# Mutating a minibinder against a bacterial TfoX C-terminal domain-containing protein

Target, a TfoX C-terminal domain-containing protein: MSASTIQPFPEREREALLGIDNVGPAMVGFVEMLGIHGMSDLARADAAILRMRINAHLGEPRLNTMGEDALKAMIATARTYLNDQG

Starting binder, the first template: MSEEELRRLYAEEFLDFLARAMEEFVRRAERRGGASRRELRRLWRSILREARRRGISERFVRVAFNDLVDSHAGRLLRQ

This is the structural model for those sequences.
Amino acid sequence: MSASTIQPFPEREREALLGIDNVGPAMVGFVEMLGIHGMSDLARADAAILRMRINAHLGEPRLNTMGEDALKAMIATARTYLNDQG
Amino acid sequence: MSEEELRRLYAEEFLDFLARAMEEFVRRAERRGGASRRELRRLWRSILREARRRGISERFVRVAFNDLVDSHAGRLLRQ
């Protein structure tokens, strides 16, 4: 079987990401596809690099600059989330 | 490690190489006030040559390269 198991974000973290206006389940899934399934890893990411990785693996430029902005918002949310936990 | 996991690892290592090469190119372009289309085409050829050496598909490389150029457009444009 060729596919690795894609791990989802924990429910609480996923809910925080889905609270972002321009972030839906598809965007969270794209990030999970890269093996990122926790706020700690997401908080350390770079939006342009994530966009490039997602599009390359999809084989098409699915995400544009608006998608990159959504990734920036997800990263910012991850950083706030980690700071609020303490 | 499965064959697919190994292929994914190679692809990710190549994307790391590409990201570093692009950042160096962009920093140089900023110092000069921009980059010409000819310089960008030369970078593309060198990246594609390396991808071919590593067995990375041209489509994968083109999508990644074009994304990074788009992400850095403001830094690459002449003033």

All structures and binding effects described here were computed, and none was measured.

## Mutant 1: A64→G

Binder A64, in helix 3, rested against target M52. With A64→G applied, predicted binding weakened sharply, and the template stayed. The mutant could not be placed reliably on the target. Glycine removes the methyl group that met M52 and tends to loosen helices, and either effect may have mattered.

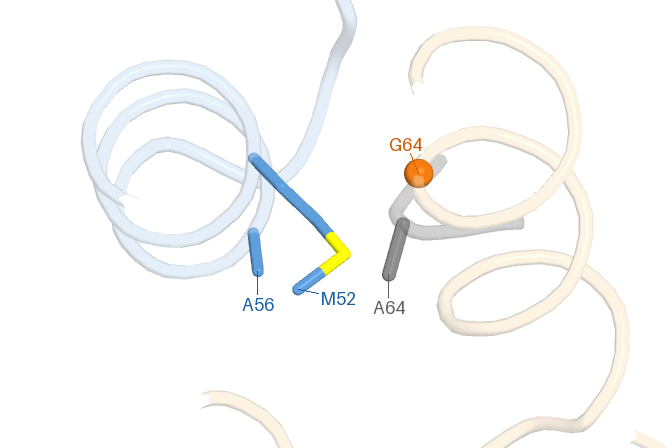
A64→G near target M52 and A56, with the old side chain in gray, the new one in orange and target residues in blue. Each close-up shows one of several predicted models, with close polar atoms joined by dashes; some don't hold up in repeat predictions, and the text doesn't count them.

## Mutant 2: L15→F

Binder L15, in helix 1, nestled among target M52, R53 and A56. L15→F was predicted to be highly detrimental to binding and was dropped. No dependable complex emerged, perhaps because a flat, rigid ring could not follow a surface that suited branched leucine.

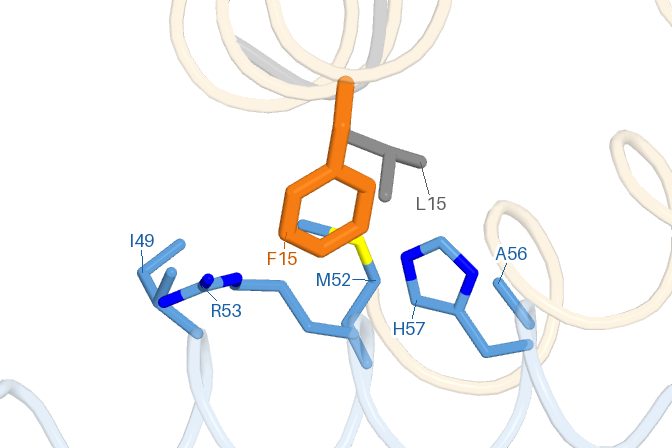
L15→F laid onto the template's pose, near target I49, M52, R53, A56 and H57.

## Mutant 3: A11→L

Binder A11, in helix 1, only grazed target H57. On A11→L, computed binding went down steeply, and the template was kept. The binding mode became uncertain. Leucine may have crowded H57, which binder R8, E12 and F60 already contacted.

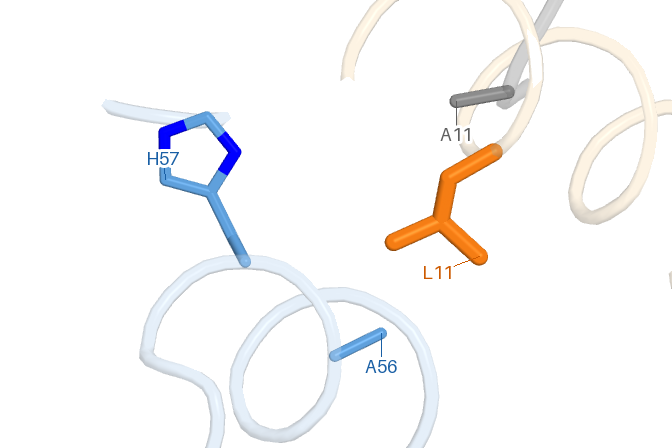
A11→L beside target A56 and H57.

## Mutant 4: R8→Y, F60→Y and D67→E

Binder R8, in helix 1, hydrogen-bonded to the target's M33 backbone and lay against H57. In helix 3, F60 covered target A56 and H57, while D67 touched R51, M52 and N55, forming a salt bridge to R51 and a hydrogen bond to N55.

The triple mutant was a far weaker predicted hit than the template and was set aside. It had no trustworthy placement, and the loss could not be assigned to any one mutation.

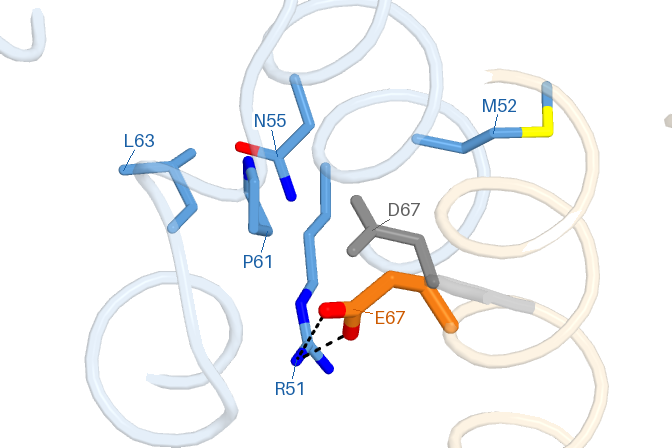
D67→E near target R51, M52, N55 and P61.

## Mutant 5: E4→F, R8→A and A11→P

All three positions lay in binder helix 1. E4 had no lasting target contact, R8 reached the target's M33 backbone and H57, and A11 brushed H57. Where these mutations were made, modelled affinity fell a long way, so none was kept. No convincing complex formed. Proline inside a helix was a plausible cause, but it was not tested alone.

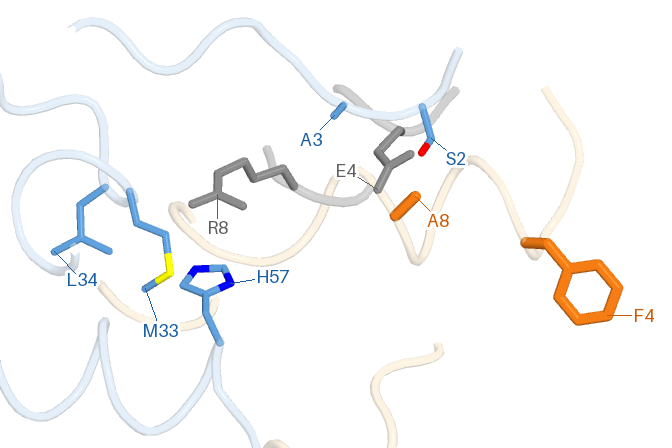
R8→A and E4→F laid onto the template's pose, near target S2, A3, M33, L34 and H57.

## Mutant 6: E12→D

Binder E12, in helix 1, made a salt bridge with target R53 and a hydrogen bond to H57. E12→D probably improved binding, according to the prediction, and this mutant became the template. D12 kept the H57 bond but gave up the salt bridge. The shorter, less flexible acid may have held H57 at a lower cost in mobility.

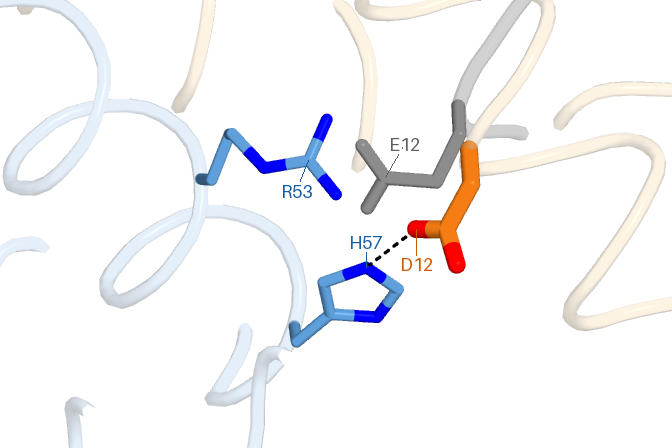
E12→D beside target R53 and H57.

## Mutant 7: A64→M

Binder A64 still sat against target M52. When A64→M was applied, modelled contact with the target weakened greatly, and the D12 template remained. The mutant found no reliable seat. With glycine also faring poorly, this position appeared to need a small side chain, with little room for more than a methyl.

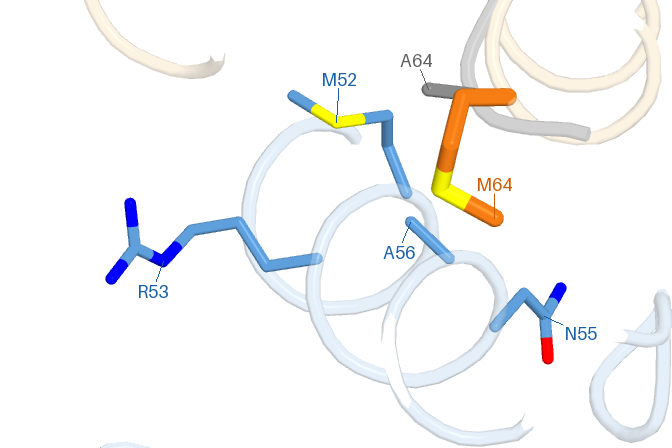
A64→M laid onto the template's pose, near target M52, R53, N55 and A56.

## Mutant 8: F60→R

The ring of binder F60 lay over target A56 and H57. Applied to this template, F60→R was predicted to be very detrimental and was not adopted. R60 hydrogen-bonded to the backbones of both residues, but binder V63 lost its contact with target A56, and D67 its packing against R51. Here the new bonds apparently did not repay the lost packing.

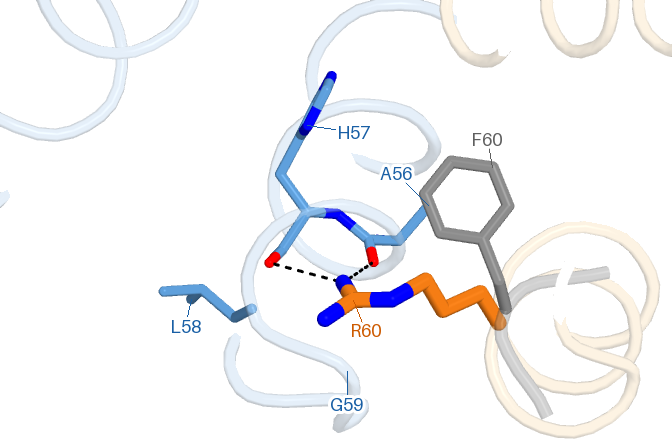
F60→R near target A56, H57, L58 and G59.

## Mutant 9: A11→L with D12 present

Binder A11 made only glancing contact with target H57, now with aspartate as its neighbour. On A11→L, predicted binding went down, and the template held. L11 did settle against H57, but binder F60 lost that contact and V63 lost target A56. Leucine and phenylalanine may have competed for the same space.

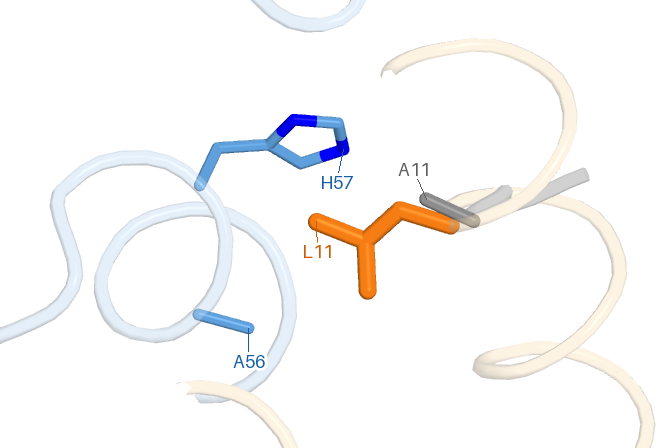
A11→L in the D12 binder, beside target A56 and H57.

## Mutant 10: D12→Q

Binder D12 hydrogen-bonded to target H57. The binder with D12→Q was a much weaker computed hit, so aspartate stayed. Its position on the target was unresolved. Glutamine has glutamate's length without its charge, and the three residues together suggested that both shortness and negative charge helped near target H57 and R53.

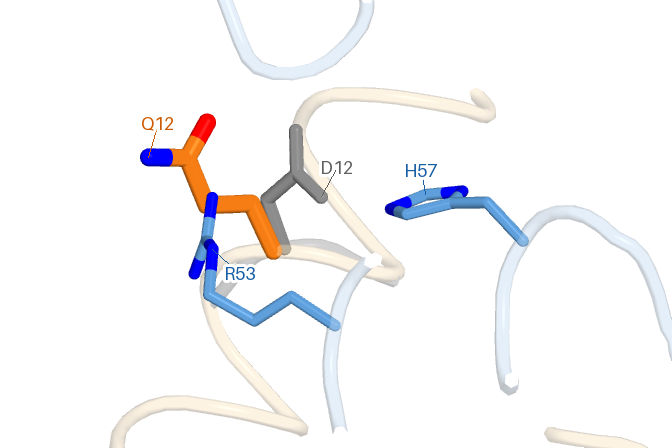
D12→Q laid onto the template's pose, near target R53 and H57.

## Mutant 11: S2→E

Binder S2, in the loop before helix 1, had no persistent contact with the target. Where S2→E was made, predicted affinity slipped, and serine was retained. E2 made no lasting contact either, so the interface offered no explanation.

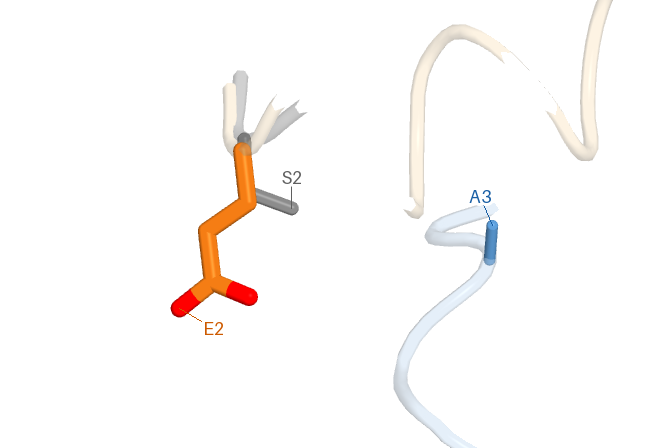
S2→E with target A3.

## Mutant 12: L15→M

Binder L15 still bore on target M52, R53 and A56. L15→M probably impaired binding severely, by the calculation, and was discarded. No credible bound arrangement was found. Methionine is hydrophobic and similar in size but unbranched, which suggested that leucine's shape mattered.

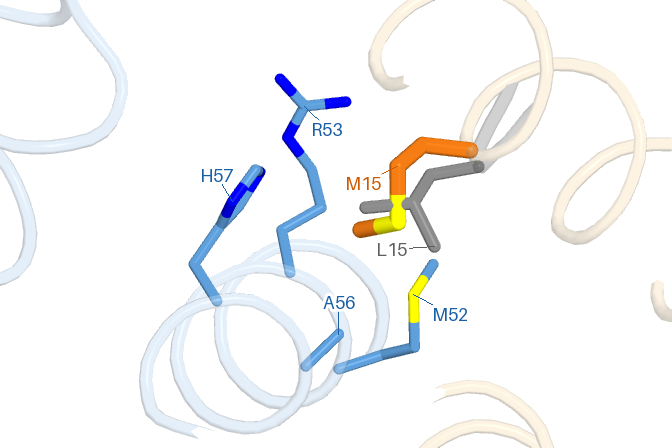
L15→M laid onto the template's pose, near target M52, R53, A56 and H57.

## Mutant 13: L15→E, F60→Y and L68→H

Binder L15 touched target M52, R53 and A56, F60 touched A56 and H57, and L68, in helix 3, touched M52. With all three mutations applied, predicted binding weakened drastically, leaving the template unchanged. The complex was no longer well defined. Each mutation added polarity to a nonpolar contact, a likely burden, though their shares could not be separated.

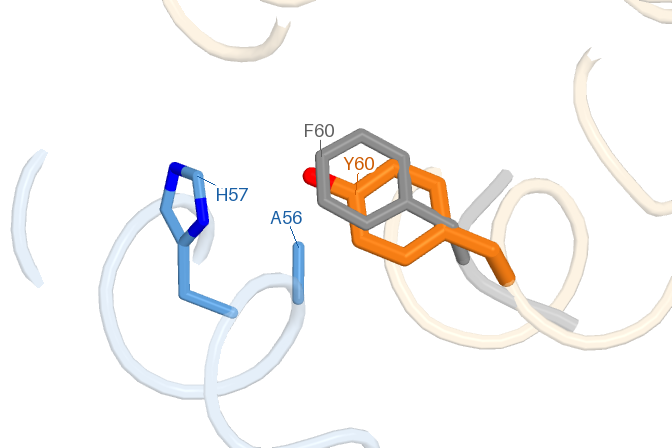
F60→Y laid onto the template's pose, near target A56 and H57.

## Mutant 14: A11→L, R45→E and F60→R

Binder A11 skimmed target H57, F60 lay on A56 and H57, and R45, in helix 2, had no regular target contact. Together, these mutations were predicted to be beneficial for binding, and all three entered the template.

L11 leaned on target H57, while R60 hydrogen-bonded to the A56 and H57 backbones. Binder V63 traded target A56 for P61, and E45 stayed out of contact. A11→L and F60→R had each fared poorly alone. Possibly arginine made room for leucine, while leucine replaced the ring's packing against H57. R45→E was never isolated, however, so it too may have contributed.

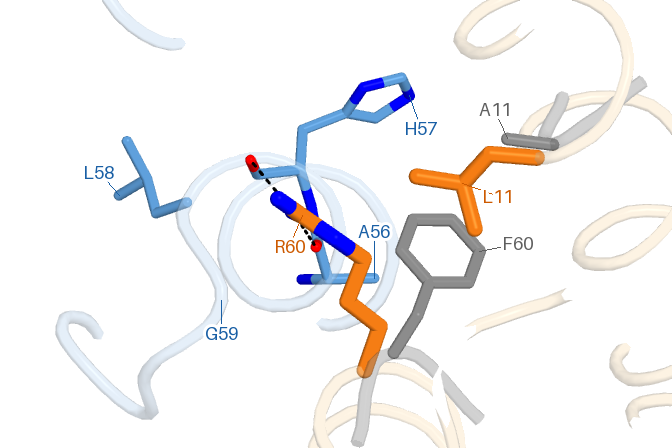
F60→R and A11→L near target A56, H57, L58 and G59.

## Mutant 15: V61→A

Binder V61, in helix 3, made no sustained contact with the target. On V61→A, computed binding stayed about level, and the template kept valine. A61 was also out of contact, consistent with a position outside the interface.

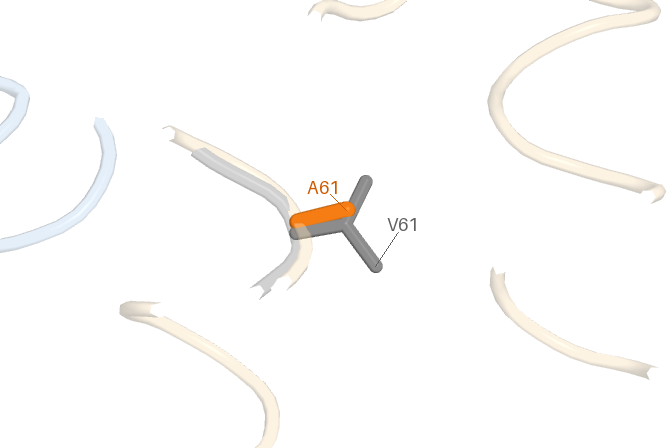
V61→A, with no target residue close enough to be drawn.

## Mutant 16: D67→T

Binder D67 lay against target R51, M52 and N55, with a salt bridge to R51 and a hydrogen bond to N55. The binder with D67→T was a stronger predicted hit and became the template.

T67 lost the salt bridge and the packing against N55, but still touched R51 and M52 and hydrogen-bonded to N55. Binder A19 also gained contact with target I49. Threonine's methyl and hydroxyl may have suited this partly nonpolar patch better than a charge, especially as binder D70 already paired with R51.

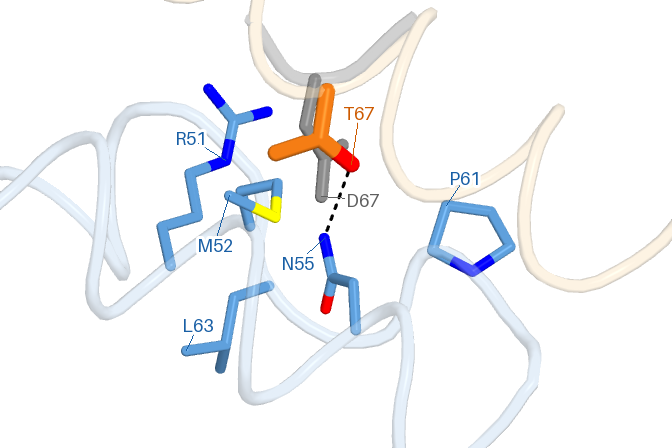
D67→T near target R51, M52, N55 and P61.

## Mutant 17: L15→R

Binder L15 remained seated on target M52, R53 and A56. Where L15→R was made, modelled affinity plunged, and leucine stayed. The mutant could not be positioned with any certainty. Like phenylalanine and methionine, arginine probably fitted poorly, and it also brought a positive charge near target R53.

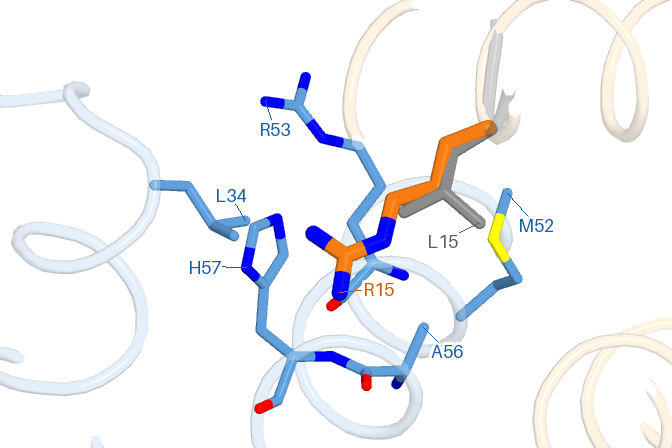
L15→R laid onto the template's pose, near target L34, M52, R53, A56 and H57.

## Mutant 18: R8→V

In this template, binder R8 hydrogen-bonded to the target's M33 backbone and to H57, and also lay along H57. R8→V probably made little difference to predicted binding and was not carried forward. V8 lost both bonds and only brushed H57. Those bonds may have been worth little, as is common when water competes for the same groups.

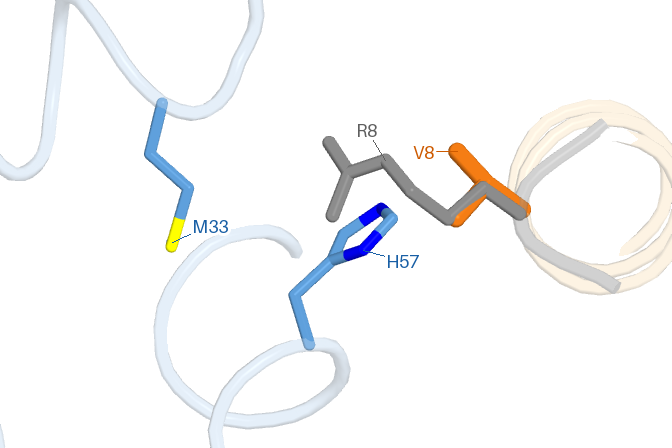
R8→V near target M33 and H57.

## Mutant 19: V61→A with T67 present

Binder V61 still had no stable target contact. When V61→A was applied, modelled binding persisted essentially unchanged, and the template stood. A61 stayed clear of the target. Binder E5 gained contact with target A3, and R60 with G59, without an evident benefit.

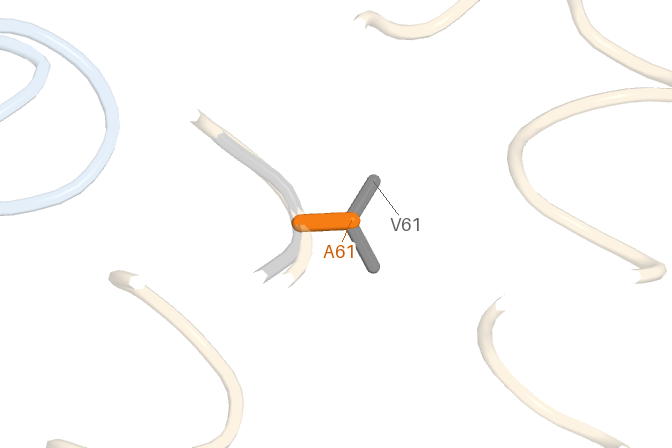
V61→A in the T67 binder, with no target residue near enough to be drawn.

## The resulting binder

Mutant 16 was the best design overall, carrying A11→L, E12→D, R45→E, F60→R and D67→T. Its predicted binding was far better than the starting binder's, and its interface was modelled with confidence.

Final sequence: MSEEELRRLYLDEFLDFLARAMEEFVRRAERRGGASRRELRRLWESILREARRRGISERRVRVAFNTLVDSHAGRLLRQ

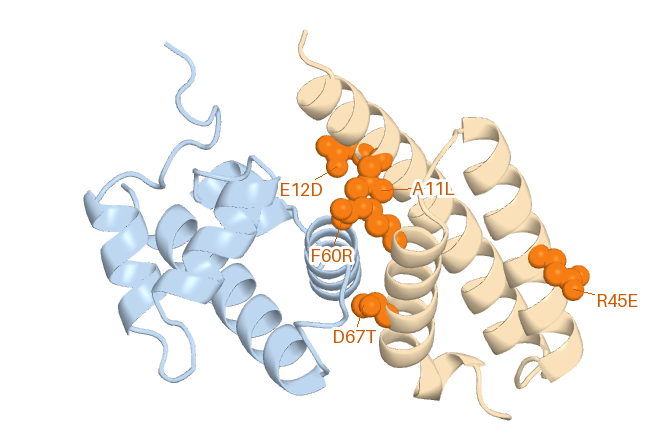
The whole final complex, with the target in pale blue, the binder in pale orange and side chains that differ from the start as orange spheres.

## What this target wants from a binder

The predictions favored close, nonpolar packing by binder helices 1 and 3 around target M52 and A56. Binder position 15 needed leucine among the residues tried, and position 64 needed alanine rather than glycine or methionine. L68 against target A48 and M52, A19 against I49, and V63 against N55, E60 and P61 extended this surface, though none was mutated alone.

Around target H57, the predictions favored a short acid at binder position 12, along with leucine at 11 and an arginine at 60 that bonded to the target backbone. The last two were favored only together, in a mutant that also carried E45. Binder R8 was replaceable by valine despite its hydrogen bonds, and position 61 tolerated alanine.

Near target R51 and N55, a small, neutral hydrogen-bonding residue, threonine, was preferred to aspartate at binder position 67. Binder D70 paired with target R51, S71 bonded to R51 and E68, and R59 to the G59 backbone, but their importance went untested.

The predictions argued against reshaping binder positions 15 and 64, glutamine at 12, glutamate at 2, and leucine at 11 while F60 remained. They also argued against keeping a salt bridge for its own sake, since both single mutations that improved predicted binding gave one up.